Biochemist: The target is a DUF2487 domain-containing protein from Bacillales, and the binder is a 91-residue minibinder.

Target: MRWTAKELDMYSQSKEYVDTVLIPLVPISFGGQMKHSGSMNEFLTILSMEIEKQMKGRILLMPSFHYVSNEGDKVERLKYWANEVKENNIKHVFFLTSDYEWKKHEGELENHLIWIPAIALESLETDQARGMINQQVIQILDIFTYNWKNEKK

Starting binder: GLKELKDELYELVKSGDADKDEIKSIIEKILKLAKKDEFGGYIIIRKALKKAKDDSDPDLDKVIEALADVQEDYGKKGDKESAERQLDVLV

Structure prediction before any mutation:
């Protein structure tokens, strides 16, 4: 399910079945890191859209969580998003990022953090990029499947 | 409509006796009818499959075969592993 008015209109009738939320985490930087920030945004946007496409019927892809790279309160802001999701009876919340700095905060997060190194998609031919994205989707689906099958209720 | 197709898919899968071509035909009818609403088609399939699994825990091998055939019809790699991954999403 995509975060659009049309698809979200069906959410209220599908709450029992749409039990998993994916939140991409994307840093914003100006200056010397600006191109790297854009590359991560492009990679995470394409990857998250392909994940939702291959997992239709169960996953709600939320809008990306954006932050300035040195923002002091990004962890607390992300917890507000996670709490909103949990208060709406979602069983599984996954964070997806290429920003390694989130690994420092993994112990503060109550939900699974998936870190994937960014692929510079702008430097690849279309078939190479598609193949590499699909490999990442398969790995992420294995993580979701493991968590779905190991739910204690 | 989609409700009748959902109920047909549920009964076929719940029985454990359905042929893969019967399952495939219903899945394709659901997806074709929901063509402008991609999520709507897959949520209907998930409702049927999850309920069938929850109610009788049937043999799902024919569902895997049907999903593989549907993936091939949409120009994807329709192998057993890919179909098993899709089944894990839908149940």
């Amino acid at each position: 399910m995509r975060w659009t008015a049309k698809e979200l209109d069906m959410y209220s009738q599908s709450k029992e079945y749409v039990d998993t939320v994916l939140i991409p985490l994307v840093p914003i930087s100006f200056g010397g890191q600006m191109k790297h920030s854009g590359s991560m945004n492009e990679f995470l946007t394409i990857l998250s859209m392909e994940i939702e496409k291959q997992m239709k019927g169960r996953i709600l892809l939320m809008p990306s969580f954006h932050y300035v790279s040195n923002e002091g309160d990004k962890v607390e802001r992300l917890k507000y998003w996670a709490n909103e999701v949990k208060e709406n009876n979602i069983k599984h919340v996954f964070f997806l990022t290429s920003d390694y700095e989130w690994k420092k905060h993994e112990g503060e997060l109550e939900n699974h953090l998936i870190w994937i190194p960014a692929i510079a998609l702008e430097s690849l031919e279309t078939d190479q990029a598609r193949g590499m994205i699909n490999q990442q989707v398969i790995q992420i689906l294995d993580i979701f499947t493991y968590n779905w099958k190991n739910e204690k209720k | 409509g989609l409700k009748e197709l959902k109920d047909e898919l549920y009964e076929l899968v719940k029985s454990g006796d359905a042929d893969k071509d019967e399952i495939k035909s219903i899945i394709e009818k659901i997806l074709k009818l929901a063509k402008k609403d991609e999520f709507g088609g897959y949520i209907i399939i998930r409702k049927a499959l999850k309920k069938a699994k929850d109610d009788s825990d049937p043999d799902l091998d024919k569902v895997i075969e049907a999903l593989a055939d549907v993936q091939e019809d949409y120009g994807k790699k329709g192998d057993k592993e890919s179909a098993e991954r899709q089944l894990d999403v839908l149940v």

Where do they meet?

Structural biologist: The target's site spans helices and loops, mixing hydrophobic residues such as M10, Y17, M55 and W148 with charged ones such as D19, K56 and K149. The binder faces it with helices 3 and 5 and a loop. None of these binders has been made or assayed, so all structures and binding effects are predictions.

Biochemist: What does D37F/K47W do to the starting binder?

Structural biologist: That design ranks lower. Originally the binder's loop residue D37 rests on target M10, and K47 in helix 3 lies against target Y17. With both aromatics in place there is no reliable pose, and neither replacement can be blamed alone.

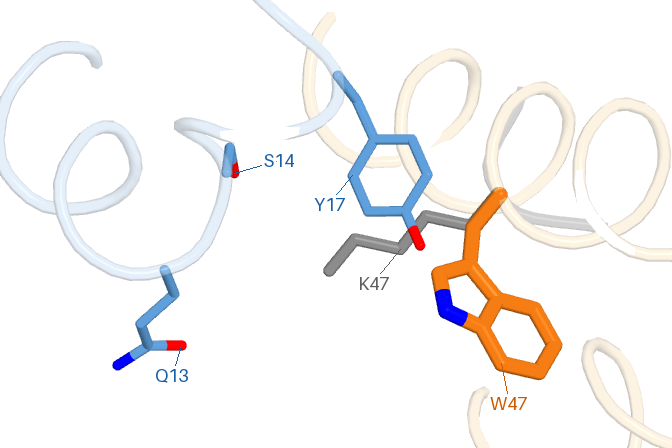
Binder K47W near target Q13, S14 and Y17, with the old side chain gray, the new one orange and target residues blue. Each close-up shows one of several predicted models, with close polar atoms joined by dashes; the text goes by what most predictions agree on, which may be fewer bonds.

Biochemist: How about G40L in helix 3?

Structural biologist: It ranks higher and becomes the running best. Glycine only grazes target M10, whereas leucine packs against it, and binder K47 gains a hydrogen bond to the backbone of target Q13. Leucine probably helps by covering the greasy methionine, and may also steady the helix.

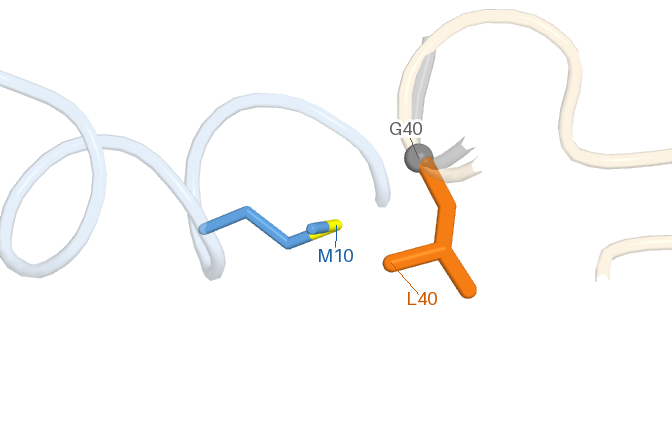
Binder G40L beside target M10.

Biochemist: With L40 carried forward, what about F39Y/K50R?

Structural biologist: The pair scores far below the running best. In helix 3, F39 nestles among target M1, M10, V18, K56 and G57. Tyrosine hydrogen-bonds to target E52 and leaves M10, V18 and G57, perhaps because its hydroxyl needs a polar partner. Binder R50 keeps the lysine's contact with target Y17 but sits near the like charge of target K91. Either replacement could be costly.

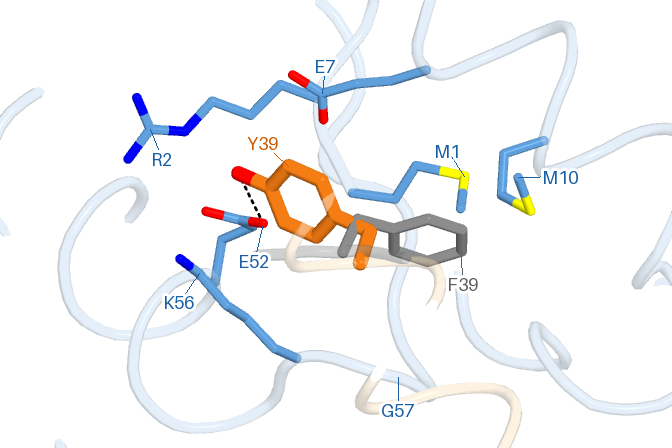
Binder F39Y among target M1, E7, M10, E52, K56 and G57.

Biochemist: And Q71L, in helix 4?

Structural biologist: It ranks far lower. Neither side chain touches the target consistently. Binder K47 loses its hydrogen bond to target Q13 and binder R46 picks up target G57, but these shifts hardly explain so large a drop.

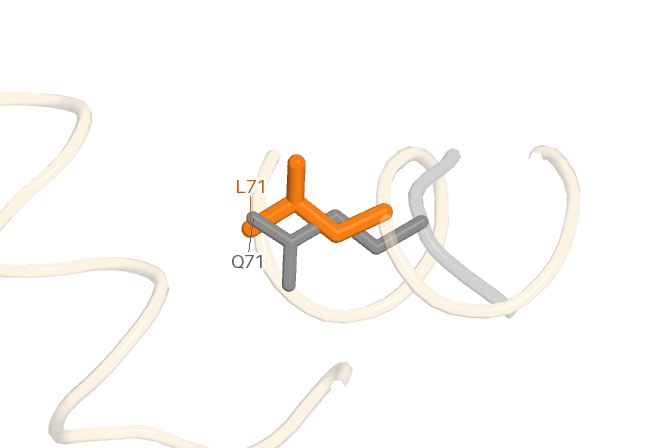
Binder Q71L, with no target residue close enough to draw.

Biochemist: What happens with V89I in helix 5?

Structural biologist: This is expected to be a much weaker binder. Valine sits against target M55 and W148; isoleucine keeps both and also reaches target L141. The extra bulk may fit poorly, though the contacts reveal no clear cause.

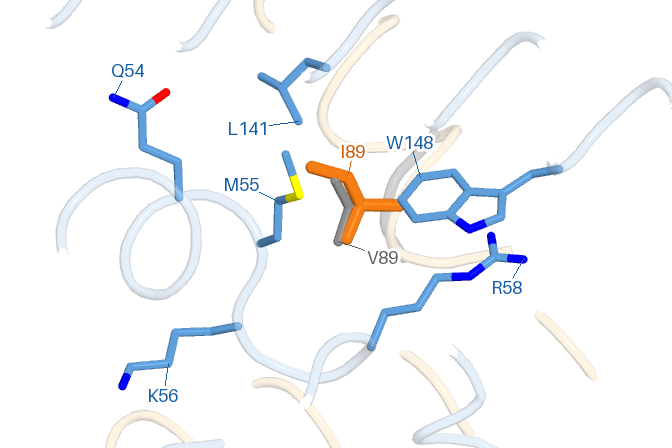
Binder V89I near target M55, L141 and W148.

Biochemist: How does E38Q/R46M fare?

Structural biologist: It scores far below the running best. In helix 3, E38 merely brushes target K56, but R46 forms a salt bridge with target D19, hydrogen-bonds to the backbone of target Y17, and lies against Y17 and R58. Methionine's side chain cannot make those polar bonds, which makes R46M the likelier cause. Still, the replacements come together, and the new pose is uncertain.

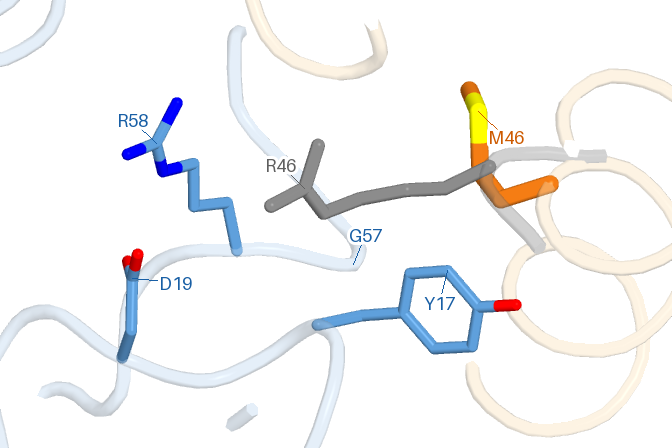
Binder R46M near target Y17, D19, G57 and R58.

Biochemist: What about D88P?

Structural biologist: That design ranks far lower. Binder D88 pairs with target K149, touches T145 and hydrogen-bonds through its own backbone to target R58. Proline removes the charge and probably distorts helix 5; no dependable pose emerges.

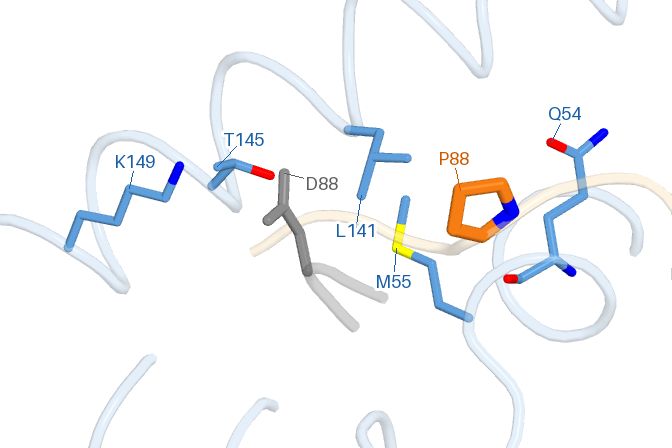
Binder D88P laid onto the earlier design's pose, near target M55, T145 and K149.

Biochemist: And I44T/K76D?

Structural biologist: It scores above the running best and takes its place. Neither position 44 in helix 3 nor position 76 in a loop has a lasting target contact, before or after. The contacts therefore don't explain the gain, and neither replacement gets sole credit.

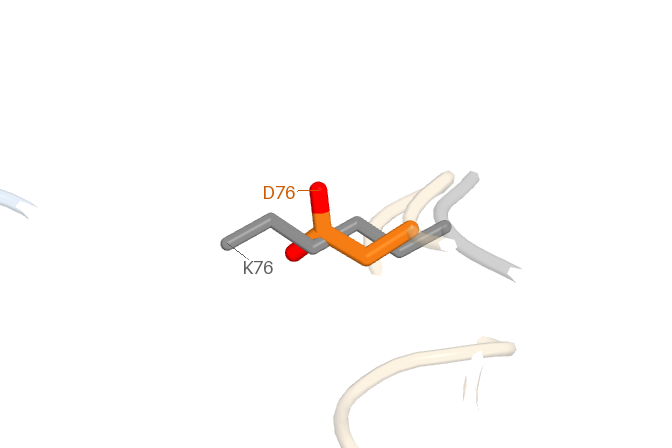
Binder K76D, with no target residue close enough to draw.

Biochemist: Keeping G40L/I44T/K76D, what does Y42K do?

Structural biologist: It ranks about level, so Y42 stays. Both side chains lean from helix 3 onto target K56. Lysine's long hydrocarbon stem may stand in for the ring despite the like charge.

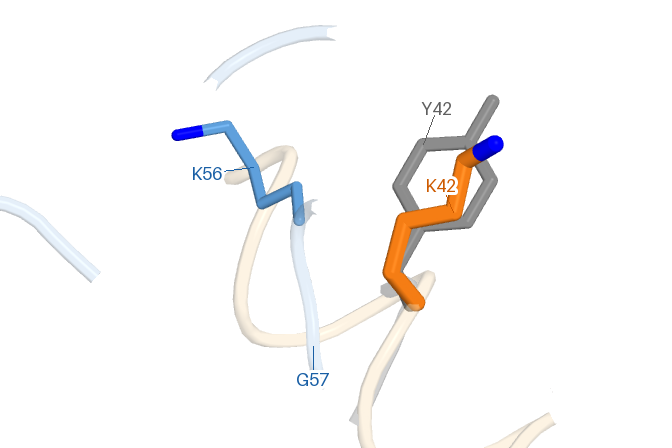
Binder Y42K beside target K56 and G57.

Biochemist: What comes of F39M/V89R?

Structural biologist: A much weaker binder is expected. F39 contacts target M1, M10, S14, V18 and G57, while V89 meets target M55 and W148. Losing a rigid ring at one hydrophobic patch or adding a charge at the other could each hurt, but the variant cannot be placed with confidence.

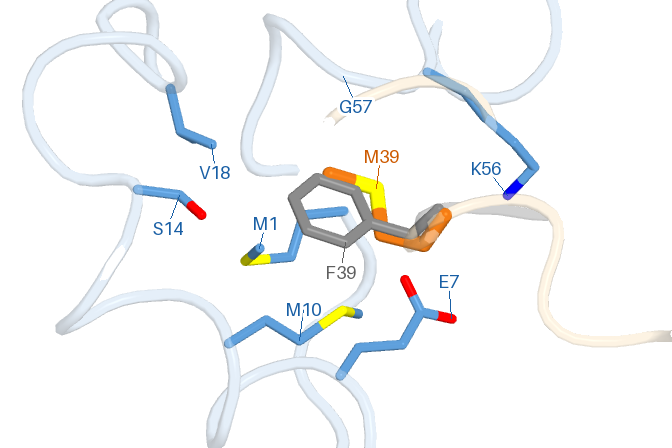
Binder F39M among target M1, M10, S14, V18 and G57.

Biochemist: And R46T/V89L?

Structural biologist: This design ranks far lower, with no trustworthy pose. Threonine is probably too short to replace arginine's bonds to target Y17 and D19, and leucine changes the shape offered to target M55 and W148. Their effects cannot be separated.

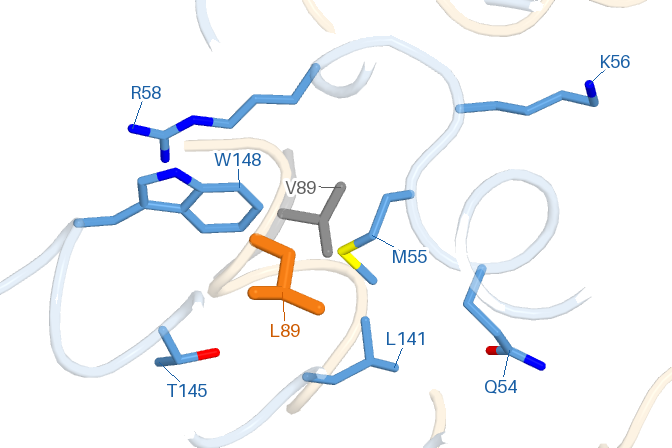
Binder V89L near target M55, L141, T145 and W148.

Biochemist: How does Y42H compare?

Structural biologist: It scores far below the running best. Tyrosine rests on target K56, while the histidine variant has no settled placement. Since lysine is tolerated, a ring seems unnecessary; histidine may lack the reach or nonpolar surface that the other two supply.

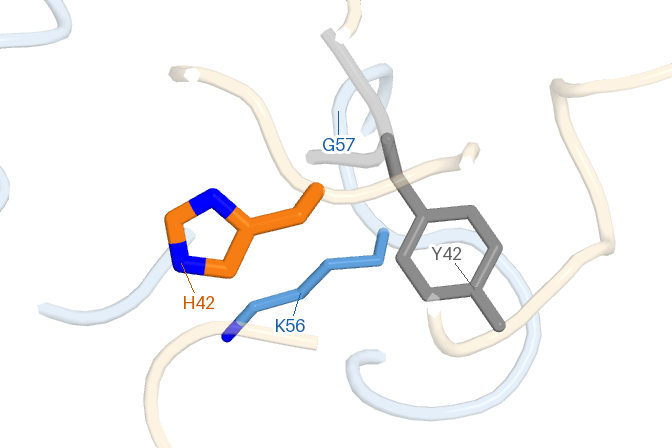
Binder Y42H beside target K56 and G57.

Biochemist: What about D37N/R46W?

Structural biologist: It ranks lower. Binder N37 settles against target K6, which aspartate only skims. W46 gives up arginine's bonds to target Y17 and D19 and hydrogen-bonds to the backbone of target K56. The pose shifts: binder D76 gains a salt bridge with target K53, while binder I43 and K50 leave target S14 and Y17, respectively. The new contacts apparently fail to repay the losses.

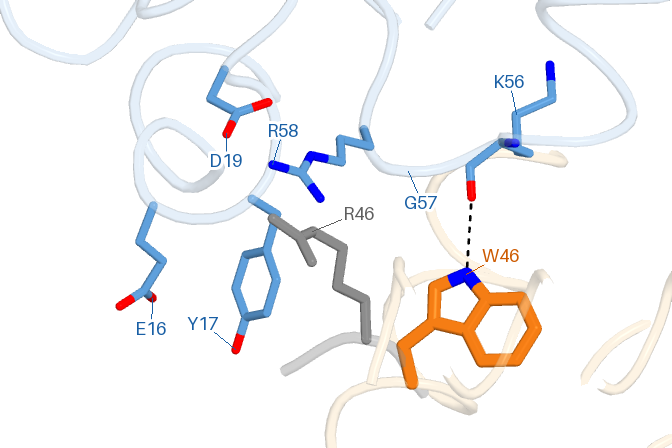
Binder R46W near target Y17, D19, K56 and R58.

Biochemist: What does F39N do?

Structural biologist: It is expected to be a far weaker binder. Asparagine hydrogen-bonds to target E7 and the G57 backbone but loses M10, S14 and V18. The binder moves, and its R46 parts from target Y17 and D19. As with tyrosine here, added hydrogen bonds seem a poor trade for hydrophobic packing.

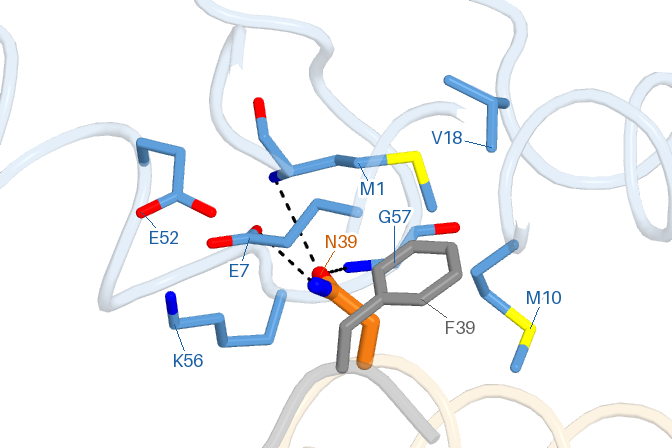
Binder F39N among target M1, E7, M10, V18 and G57.

Biochemist: And the loop replacements D37L/G75F?

Structural biologist: Together they rank far lower. Binder D37 only lightly touches target K6 and M10, and binder G75 has no regular partner. With the new pose unresolved, contacts offer no explanation, though aspartate and glycine often support turns that bulky hydrophobic residues disfavor.

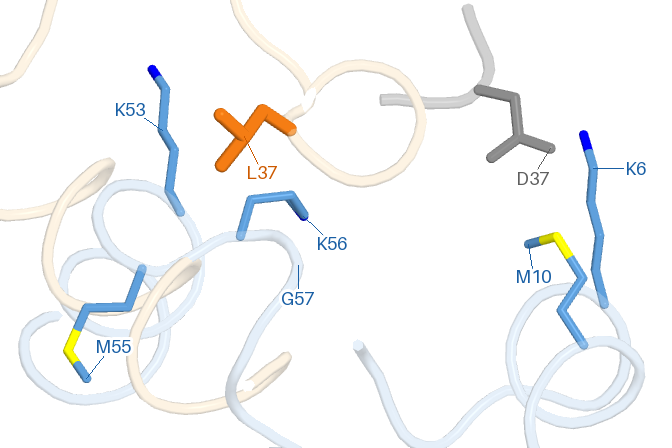
Binder D37L laid onto the earlier design's pose, near target K6, M10 and K56.

Biochemist: How about R46Y?

Structural biologist: It scores far below the running best and yields no convincing pose. Tyrosine cannot reproduce the salt bridge to target D19. This lone replacement supports the inference that arginine's charge and reach matter, even with target R58's positive charge nearby.

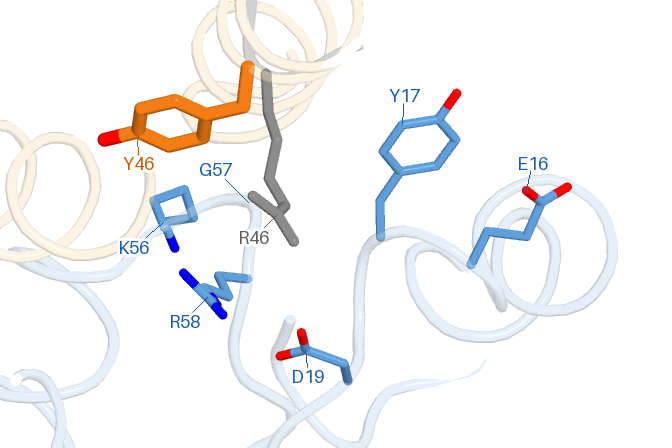
Binder R46Y laid onto the earlier design's pose, near target Y17, D19 and R58.

Biochemist: Which design is best overall?

Structural biologist: The one carrying G40L/I44T/K76D. It ranks far higher than the start, and its interface is predicted with confidence.

Final binder: GLKELKDELYELVKSGDADKDEIKSIIEKILKLAKKDEFLGYITIRKALKKAKDDSDPDLDKVIEALADVQEDYGDKGDKESAERQLDVLV

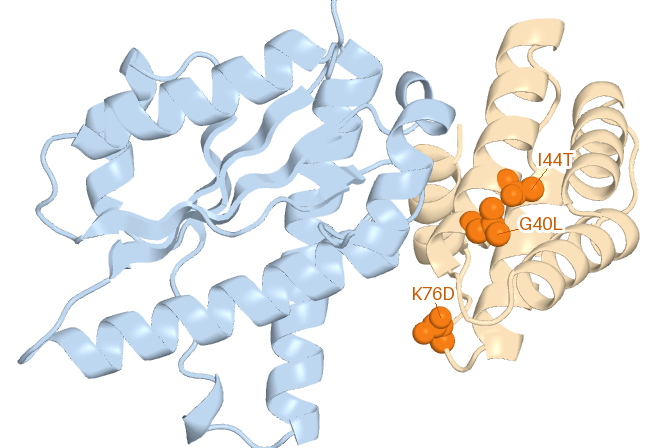
The final complex, with the target pale blue, the binder pale orange and the side chains changed by G40L/I44T/K76D as orange spheres.

Biochemist: So what does this target want from a binder?

Structural biologist: On helix 3, the predictions favor phenylalanine at 39 against target M1, M10 and V18, leucine at 40 over target M10, and arginine at 46 bonding to target D19 and the Y17 backbone. Binder I43, K47 and K50 also gather around Y17, and either tyrosine or lysine at 42 suits target K56. On helix 5, they favor aspartate at 88 opposite target K149 and a compact valine at 89 against target M55 and W148, while binder R85 lies along target I138 and L141. Away from the contacts, they favor I44T/K76D as a pair.

They disfavor polar groups at binder position 39, histidine at 42, losing arginine at 46, proline at 88 and larger side chains at 89. Q71L and D37L/G75F also fare badly, so positions with little or no target contact cannot be assumed free to change.